# Tuning a nanobody against a DUF6894 domain-containing protein

Target, a DUF6894 domain-containing protein or one domain of it: MRYYFDIADDFLAVSDSEGTEYASLEVATKEAIIAVTSIARDVFTSKGSQVTVTVRNEDRPLFEMTVRMARRQLD

Starting nanobody: QVQLQESGGGLVQAGGSLRLSCAASGNDSGPSFDGWYRQAPGKEREFVAGIIIIIKSLADSVKGRFTISRDNAKNTVYLQMNSLKPEDTAVYYCAARLYGREGDYWGQGTQVTVSS

Predicted starting complex, target first:
């Protein structure tokens, strides 16, 4: 089945035009997690705070996942 | 610093194919949004295609005809252009947006001319 990953963060929004074939939604979800966490590292080191991936099939959006960074000063 | 070099442009007949390459050099290795843009005479520069990690975005006018890919070992992004039309005639630029860097990095451009 074909799944599409759209990315939005503090700096960039990209819509997946091509998509990728995956054996299952479970496999697609793991790949989306890898993608969003890889992007999050660079967003956070660049003073951004949030990255969201939206997982779609050909018909509709299925769910989204958000990685957020928050820093709290400690004494 | 990132330096980008386009290659592969040229003259081709309508219905033909070309493959553009954008080789990046420099010491910044994080994920980037690498894109192709084009500008025809008298027109504004327009987005053609971009890639970040496995995510590929194409402009509506080129979907089904163009594909984008990356070879990480060569730090090179490719634009495969098939079923070319005269309206695809433009200077094609590659660009890289590295997170945390001010502005985009741009190549010098490569001419693509599609004759009817």

The site combined target strands (F5, I7, D9, L12, V14), a helix (A35, I39, D42, V43) and loops (F11, S15 to E18, S46). The nanobody's CDR2 reached across F5, V14, the helix and the S15 to E18 loop, while CDR1 touched L12, V14 and D42, and CDR3 lay between D9 and S46. Residues are numbered sequentially along each chain, without an antibody numbering scheme.

All structures and effects here were computed, and none was confirmed by experiment. Each trial mutated the incumbent, the best nanobody so far, and was compared with it.

## Trial 1: G100A

G100A, in CDR3, left predicted binding about the same. The glycine's backbone had hydrogen-bonded to target S46, whereas alanine kept no lasting contact with the target. That bond seemed dispensable in this setting, and the starting design remained the incumbent.

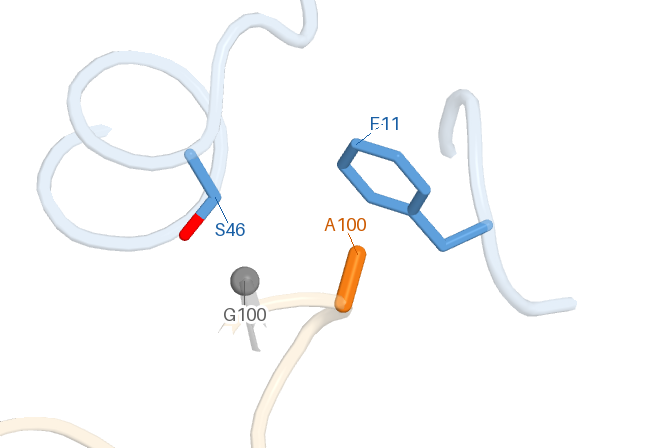
G100A near target F11 and S46, with the old side chain gray, the new one orange and target residues blue. Each close-up shows one of several predicted models, with close polar atoms joined by dashes; the text follows the consensus of the predictions, so the two can differ.

## Trial 2: I55Y

The CDR2 mutation I55Y was predicted to weaken binding greatly and was dropped. Isoleucine had rested against target F5, I7 and D16, but the variant could not be placed reliably. A long, polar-tipped ring may have been too large for this partly hydrophobic niche.

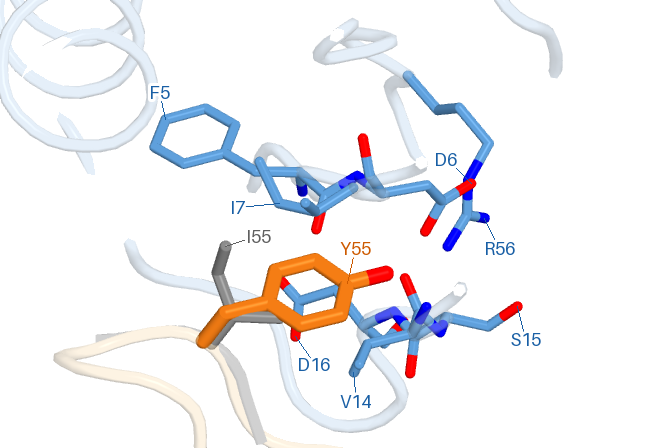
I55Y laid onto the earlier pose, near target F5, I7, V14 and D16.

## Trial 3: P31H/K56Y/S57Y

P31H/K56Y/S57Y came out far behind in the prediction. In CDR1, P31 had packed against target D42. In CDR2, K56 had made a salt bridge to target E18 and paired backbones with S17, while S57 had hydrogen-bonded to the target's S15 backbone. With aromatic rings at all three positions, no dependable binding geometry emerged. Blame could not be assigned to any one mutation, and all were discarded.

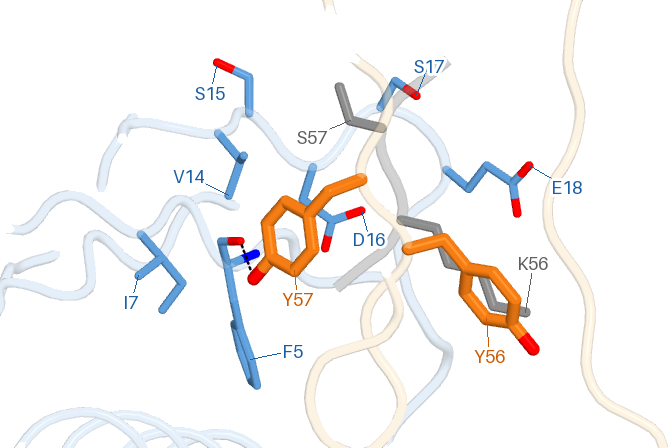
K56Y and S57Y beside target S15, D16, S17 and E18.

## Trial 4: Y99N

With Y99N in CDR3, predicted binding hardly moved. Tyrosine had hydrogen-bonded to target D9 and, through its backbone, to S46, while packing against D9, F11, L12, I39, D42 and V43. Asparagine kept only the bond to D9. The contacts did not explain why so much packing could be lost so cheaply. The incumbent stayed.

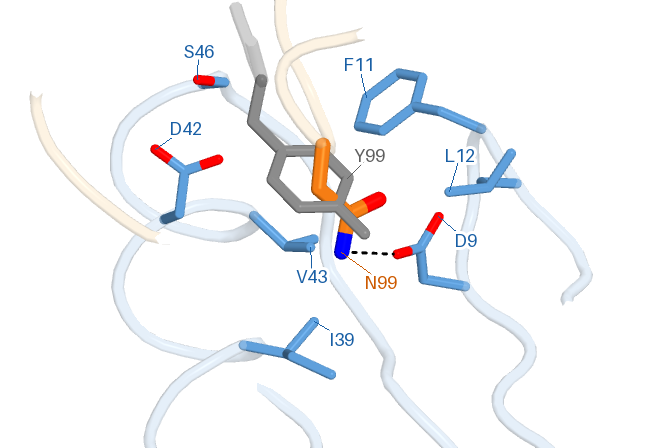
Y99N among target D9, F11, L12, I39, D42 and V43.

## Trial 5: G30H/R97W/Y99W

The G30H/R97W/Y99W variant was predicted to bind more weakly and was set aside. G30 in CDR1 had only grazed target R41 and D42, and R97 in CDR3 had brushed target F11 and L12, while Y99 had been extensively engaged. The variant's placement was uncertain. The added bulk may have crowded the interface, though no mutation was isolated.

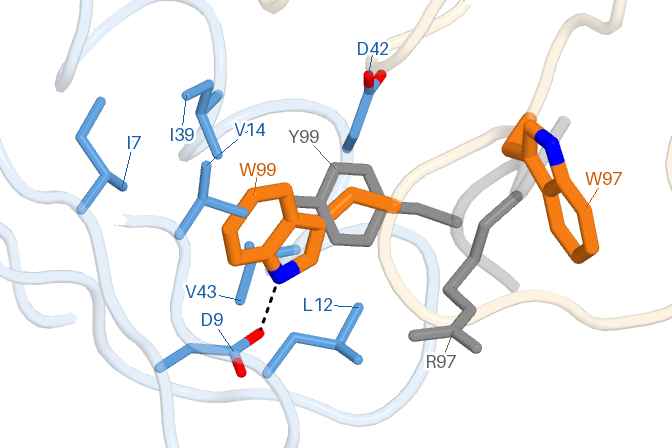
R97W and Y99W near target D9, L12, V14, I39 and V43.

## Trial 6: I55P

I55P was predicted to bind much more weakly and was not kept. In place of isoleucine's packing on target F5, I7 and D16, there was no trustworthy arrangement to inspect. Proline has less reach and constrains the backbone. Together with I55Y, this suggested that the niche needed something close to isoleucine's shape.

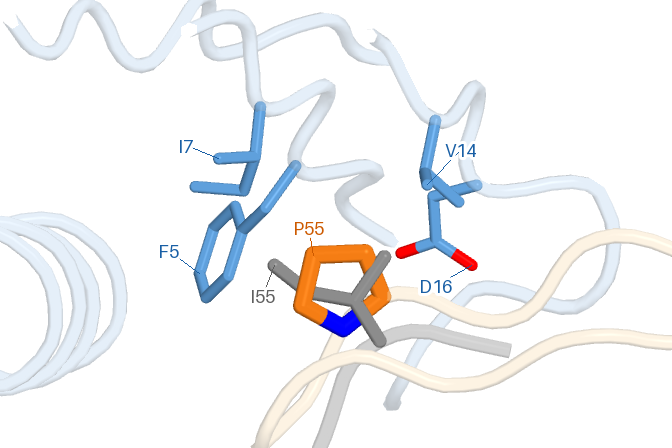
I55P facing target F5, I7, V14 and D16.

## Trial 7: I54H

I54H, in CDR2, was predicted to strengthen binding and became the incumbent. Both side chains packed against target F5, so the contact partner alone did not explain the gain. Histidine's flat ring may have fitted the phenylalanine better, while offering polar nitrogens near target Y22.

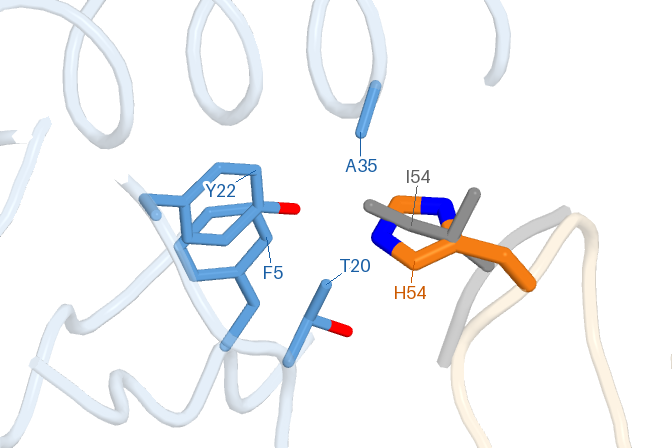
I54H beside target F5, T20, Y22 and A35.

## Trial 8: S57R

Predicted binding weakened sharply with S57R, so the incumbent stood. Serine had hydrogen-bonded to the backbone of target S15, and the arginine variant found no convincing position on the target. A short hydroxyl side chain can approach a backbone closely, where a long, charged one may not fit. Trial 3, which included tyrosine here, was consistent with that reading.

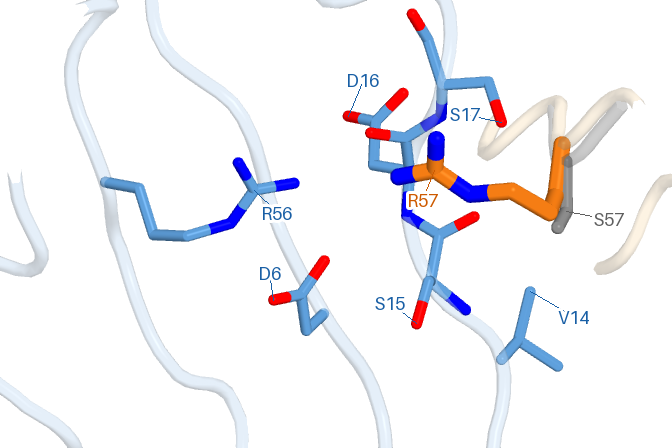
S57R laid onto the earlier pose, near target S15, D16, S17 and R56.

## Trial 9: F33L/L58Y

F33L/L58Y came out level in the prediction and was not adopted. In CDR1, leucine covered target L12 and V14 as phenylalanine had, suggesting that an aromatic ring was unnecessary there. In CDR2, Y58 preserved leucine's packing and backbone hydrogen bond with target S17, and added packing and a hydrogen bond with E18. These additions brought the pair no net benefit.

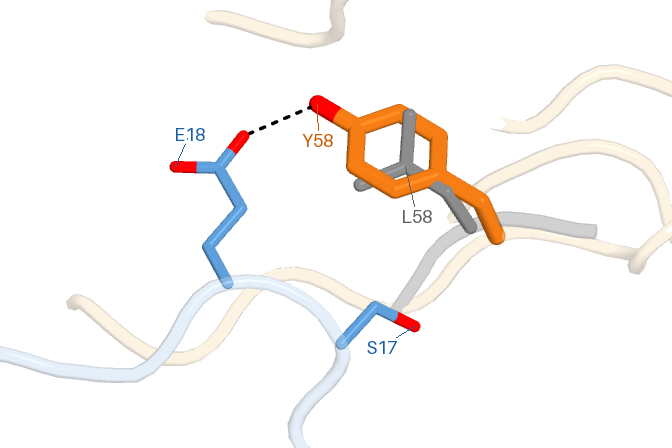
L58Y next to target S17 and E18.

## Trial 10: P31K/Y99N

P31K/Y99N made little difference to predicted binding, and the incumbent was retained. K31 only skimmed target D42, where proline had packed. N99 gave up tyrosine's packing and its hydrogen bond to target D9, merely brushing S46. Nanobody S32 now packed on target D42, and nanobody R97 traded a hydrogen bond to the target's F11 backbone for packing on L12. These shifts may have offset the losses.

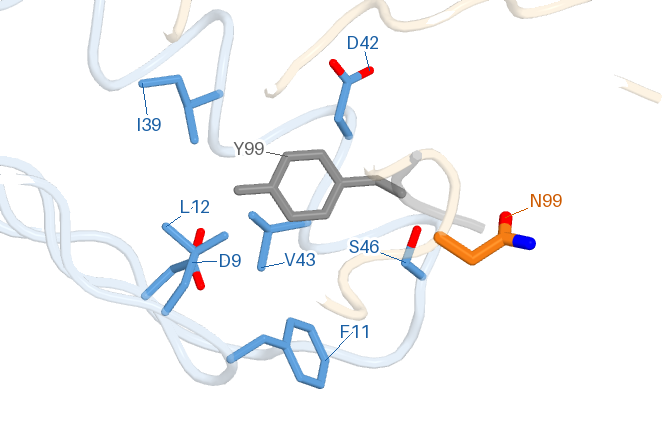
Y99N with target D9, F11, L12, D42, V43 and S46.

## Trial 11: F33S/I53L

F33S/I53L was predicted to weaken binding severely and was rejected. F33 had covered target L12 and V14, and I53 in CDR2 had leaned on A35 and I39 of the target helix. The variant's orientation could not be established. Small, polar serine may have left the hydrophobic strand uncovered, but leucine's different branching at position 53 could also have contributed.

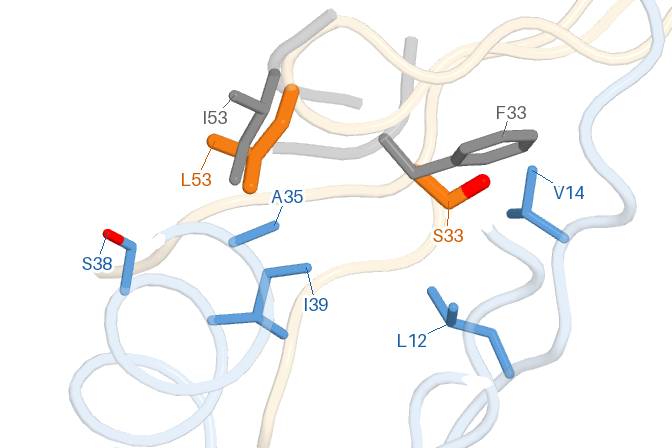
F33S and I53L near target L12, V14, A35 and I39.

## Trial 12: F33L/Y99F

F33L/Y99F came out far ahead in the prediction and took over as incumbent. L33 maintained the packing on target L12 and V14. Lacking tyrosine's hydroxyl, F99 lost the hydrogen bond to target D9 and exchanged F11, D42 and V43 for I7, A8 and V14, while still packing on D9 and L12.

Elsewhere in the nanobody, the G100 backbone switched its hydrogen bond from target S46 to D9, P31 packed on target I39, and R97 swapped its bond to target F11 for packing on L12. A nonpolar ring plausibly sat better against the hydrophobic strands, but Y99F was never tested alone and may have needed the smaller L33.

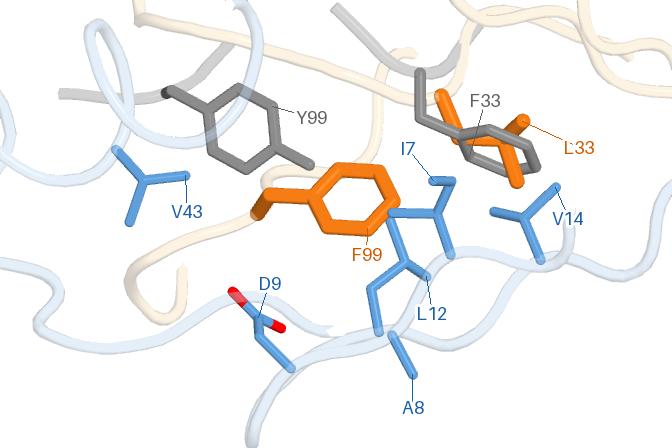
F33L and Y99F near target I7, A8, D9, L12 and V14, with the old binder laid onto the new pose.

## Trial 13: L33E/G100D

The L33E/G100D variant was predicted to bind far more weakly and was abandoned. L33 had packed on target L12 and V14, and the G100 backbone had bonded to target D9. No credible complex was obtained for the variant. Either a charge against the hydrophobic patch or an aspartate repelled by target D9 could have been responsible.

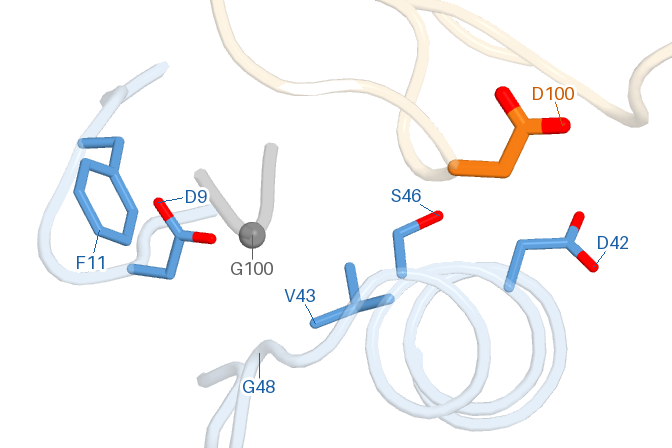
G100D laid onto the earlier pose, near target D9, F11, D42 and S46.

## Trial 14: P31N/L58Y/G103E

P31N/L58Y/G103E was predicted to bind more tightly, and all three mutations were carried forward. N31 retained proline's packing on target I39 and added hydrogen bonds to S38 and D42, as an amide able to both donate and accept can do. Y58 again kept the contacts with target S17 while packing on and hydrogen-bonding to E18. Position 103, in CDR3, had no persistent target contact before or after, and nanobody G100 regained its bond to target S46. The new bonds to the helix offered a plausible explanation, though the credit could not be divided.

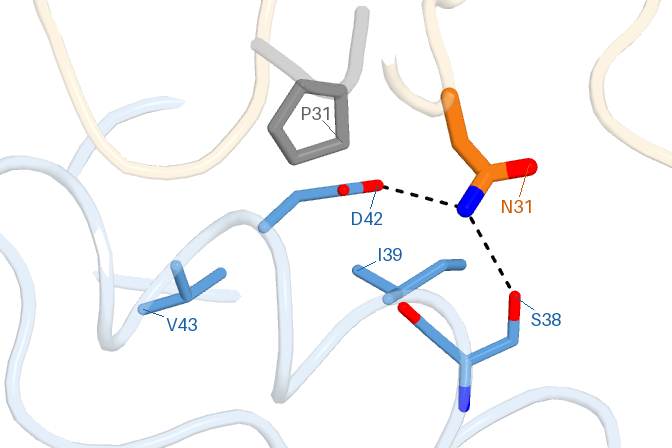
P31N against target S38, I39, D42 and V43.

## Trial 15: L98Y/E102P

The CDR3 pair L98Y/E102P was predicted to strengthen binding and became the incumbent. Local contacts changed little: position 98 still only grazed target F11 and L12, and position 102 still packed on F11. However, nanobody E103 now formed a salt bridge with target K47. Proline may have stiffened the loop in a helpful shape, although its effect was not separated from the tyrosine's.

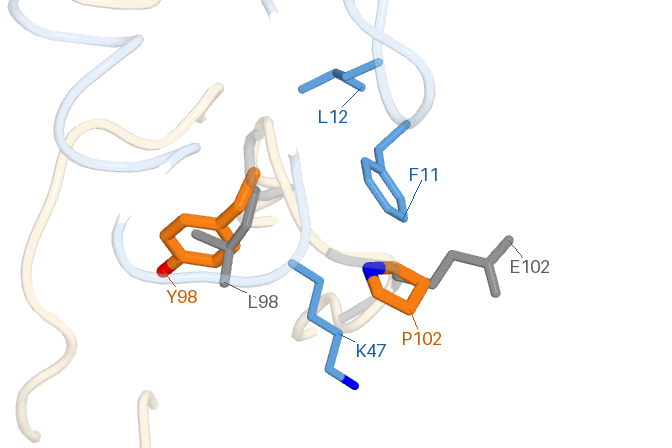
L98Y and E102P near target F11, L12 and K47.

## Trial 16: S29G/I53R/R97L

S29G/I53R/R97L was roughly neutral for predicted binding and was not kept. In CDR1, G29 lightly touched target D42, where serine had made no stable contact. R53 still packed on target A35 but traded I39 for a hydrogen bond to S38, apparently tolerated at this partly polar spot. L97 packed on target L12 as arginine had.

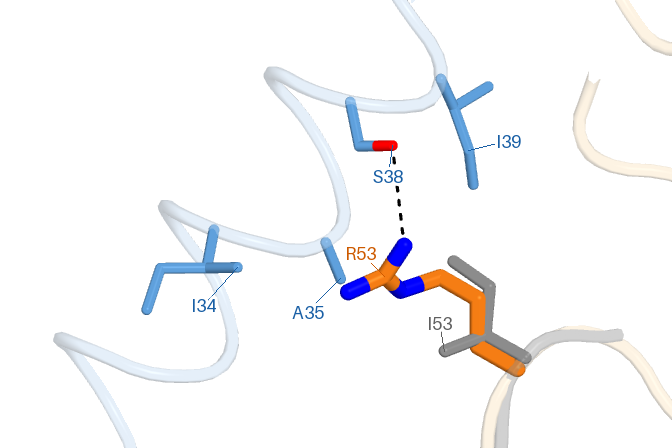
I53R beside target I34, A35, S38 and I39.

## Trial 17: G100L

G100L came out behind in the prediction, leaving the incumbent in place. Glycine's backbone had hydrogen-bonded to target D9 and S46 and to the backbones of K47 and G48. Leucine kept only the D9 bond, while packing on target D9, V43, S49 and Q50. Nanobody I52 also lost its packing on target V14, and E103 its salt bridge to target K47. Alanine had been tolerated in the starting design, but this larger side chain probably pushed the two loops apart.

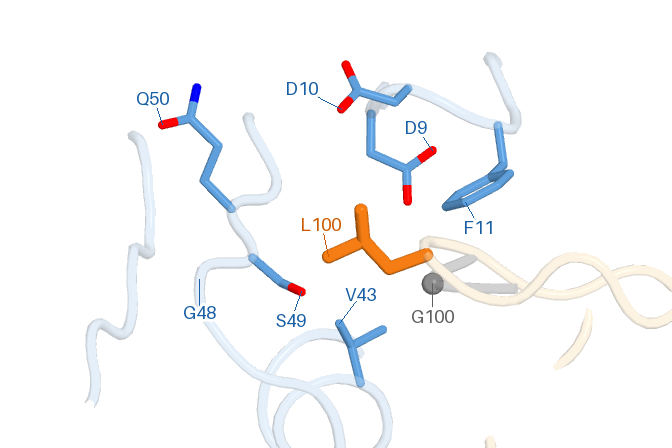
G100L among target D9, V43, G48, S49 and Q50.

## The resulting design

The best design came from trial 15. It carried P31N/F33L/I54H/L58Y/L98Y/Y99F/E102P/G103E and was predicted to bind far more tightly than the start, with a confidently modelled interface.

Its sequence: QVQLQESGGGLVQAGGSLRLSCAASGNDSGNSLDGWYRQAPGKEREFVAGIIIHIKSYADSVKGRFTISRDNAKNTVYLQMNSLKPEDTAVYYCAARYFGRPEDYWGQGTQVTVSS

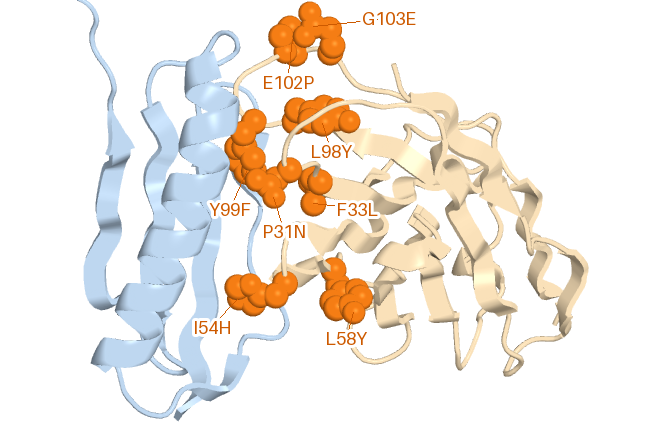
The final complex, with the target pale blue, the nanobody pale orange and side chains that differ from the start as orange spheres.

## What this target wants from a binder

The predictions favored a closely fitted hydrophobic core. Nanobody F99 and L33, gained together, covered target L12 and V14, with F99 also reaching I7 and I39. Nanobody I52 and I53 lay against target I39, and I55 against F5 and I7. Position 53 appeared more flexible in its chemistry, accepting arginine in one combination.

Around that core, the favored design placed polar groups against specific partners: N31 against target S38 and D42, H54 packing on target F5 and hydrogen-bonding to Y22, Y58 against target E18, and E103 against target K47. Nanobody K56 and S57 bonded to the backbone of the target's S15 to S17 stretch, P102 rested on target F11, and G100 let CDR3 lie close along target S46 to G48.

The predictions argued against tyrosine or proline at nanobody position 55, large side chains at 57 and 100, and loading the loops with several bulky rings at once. Polar or charged residues at 33 also looked risky, although they were only tried alongside other mutations.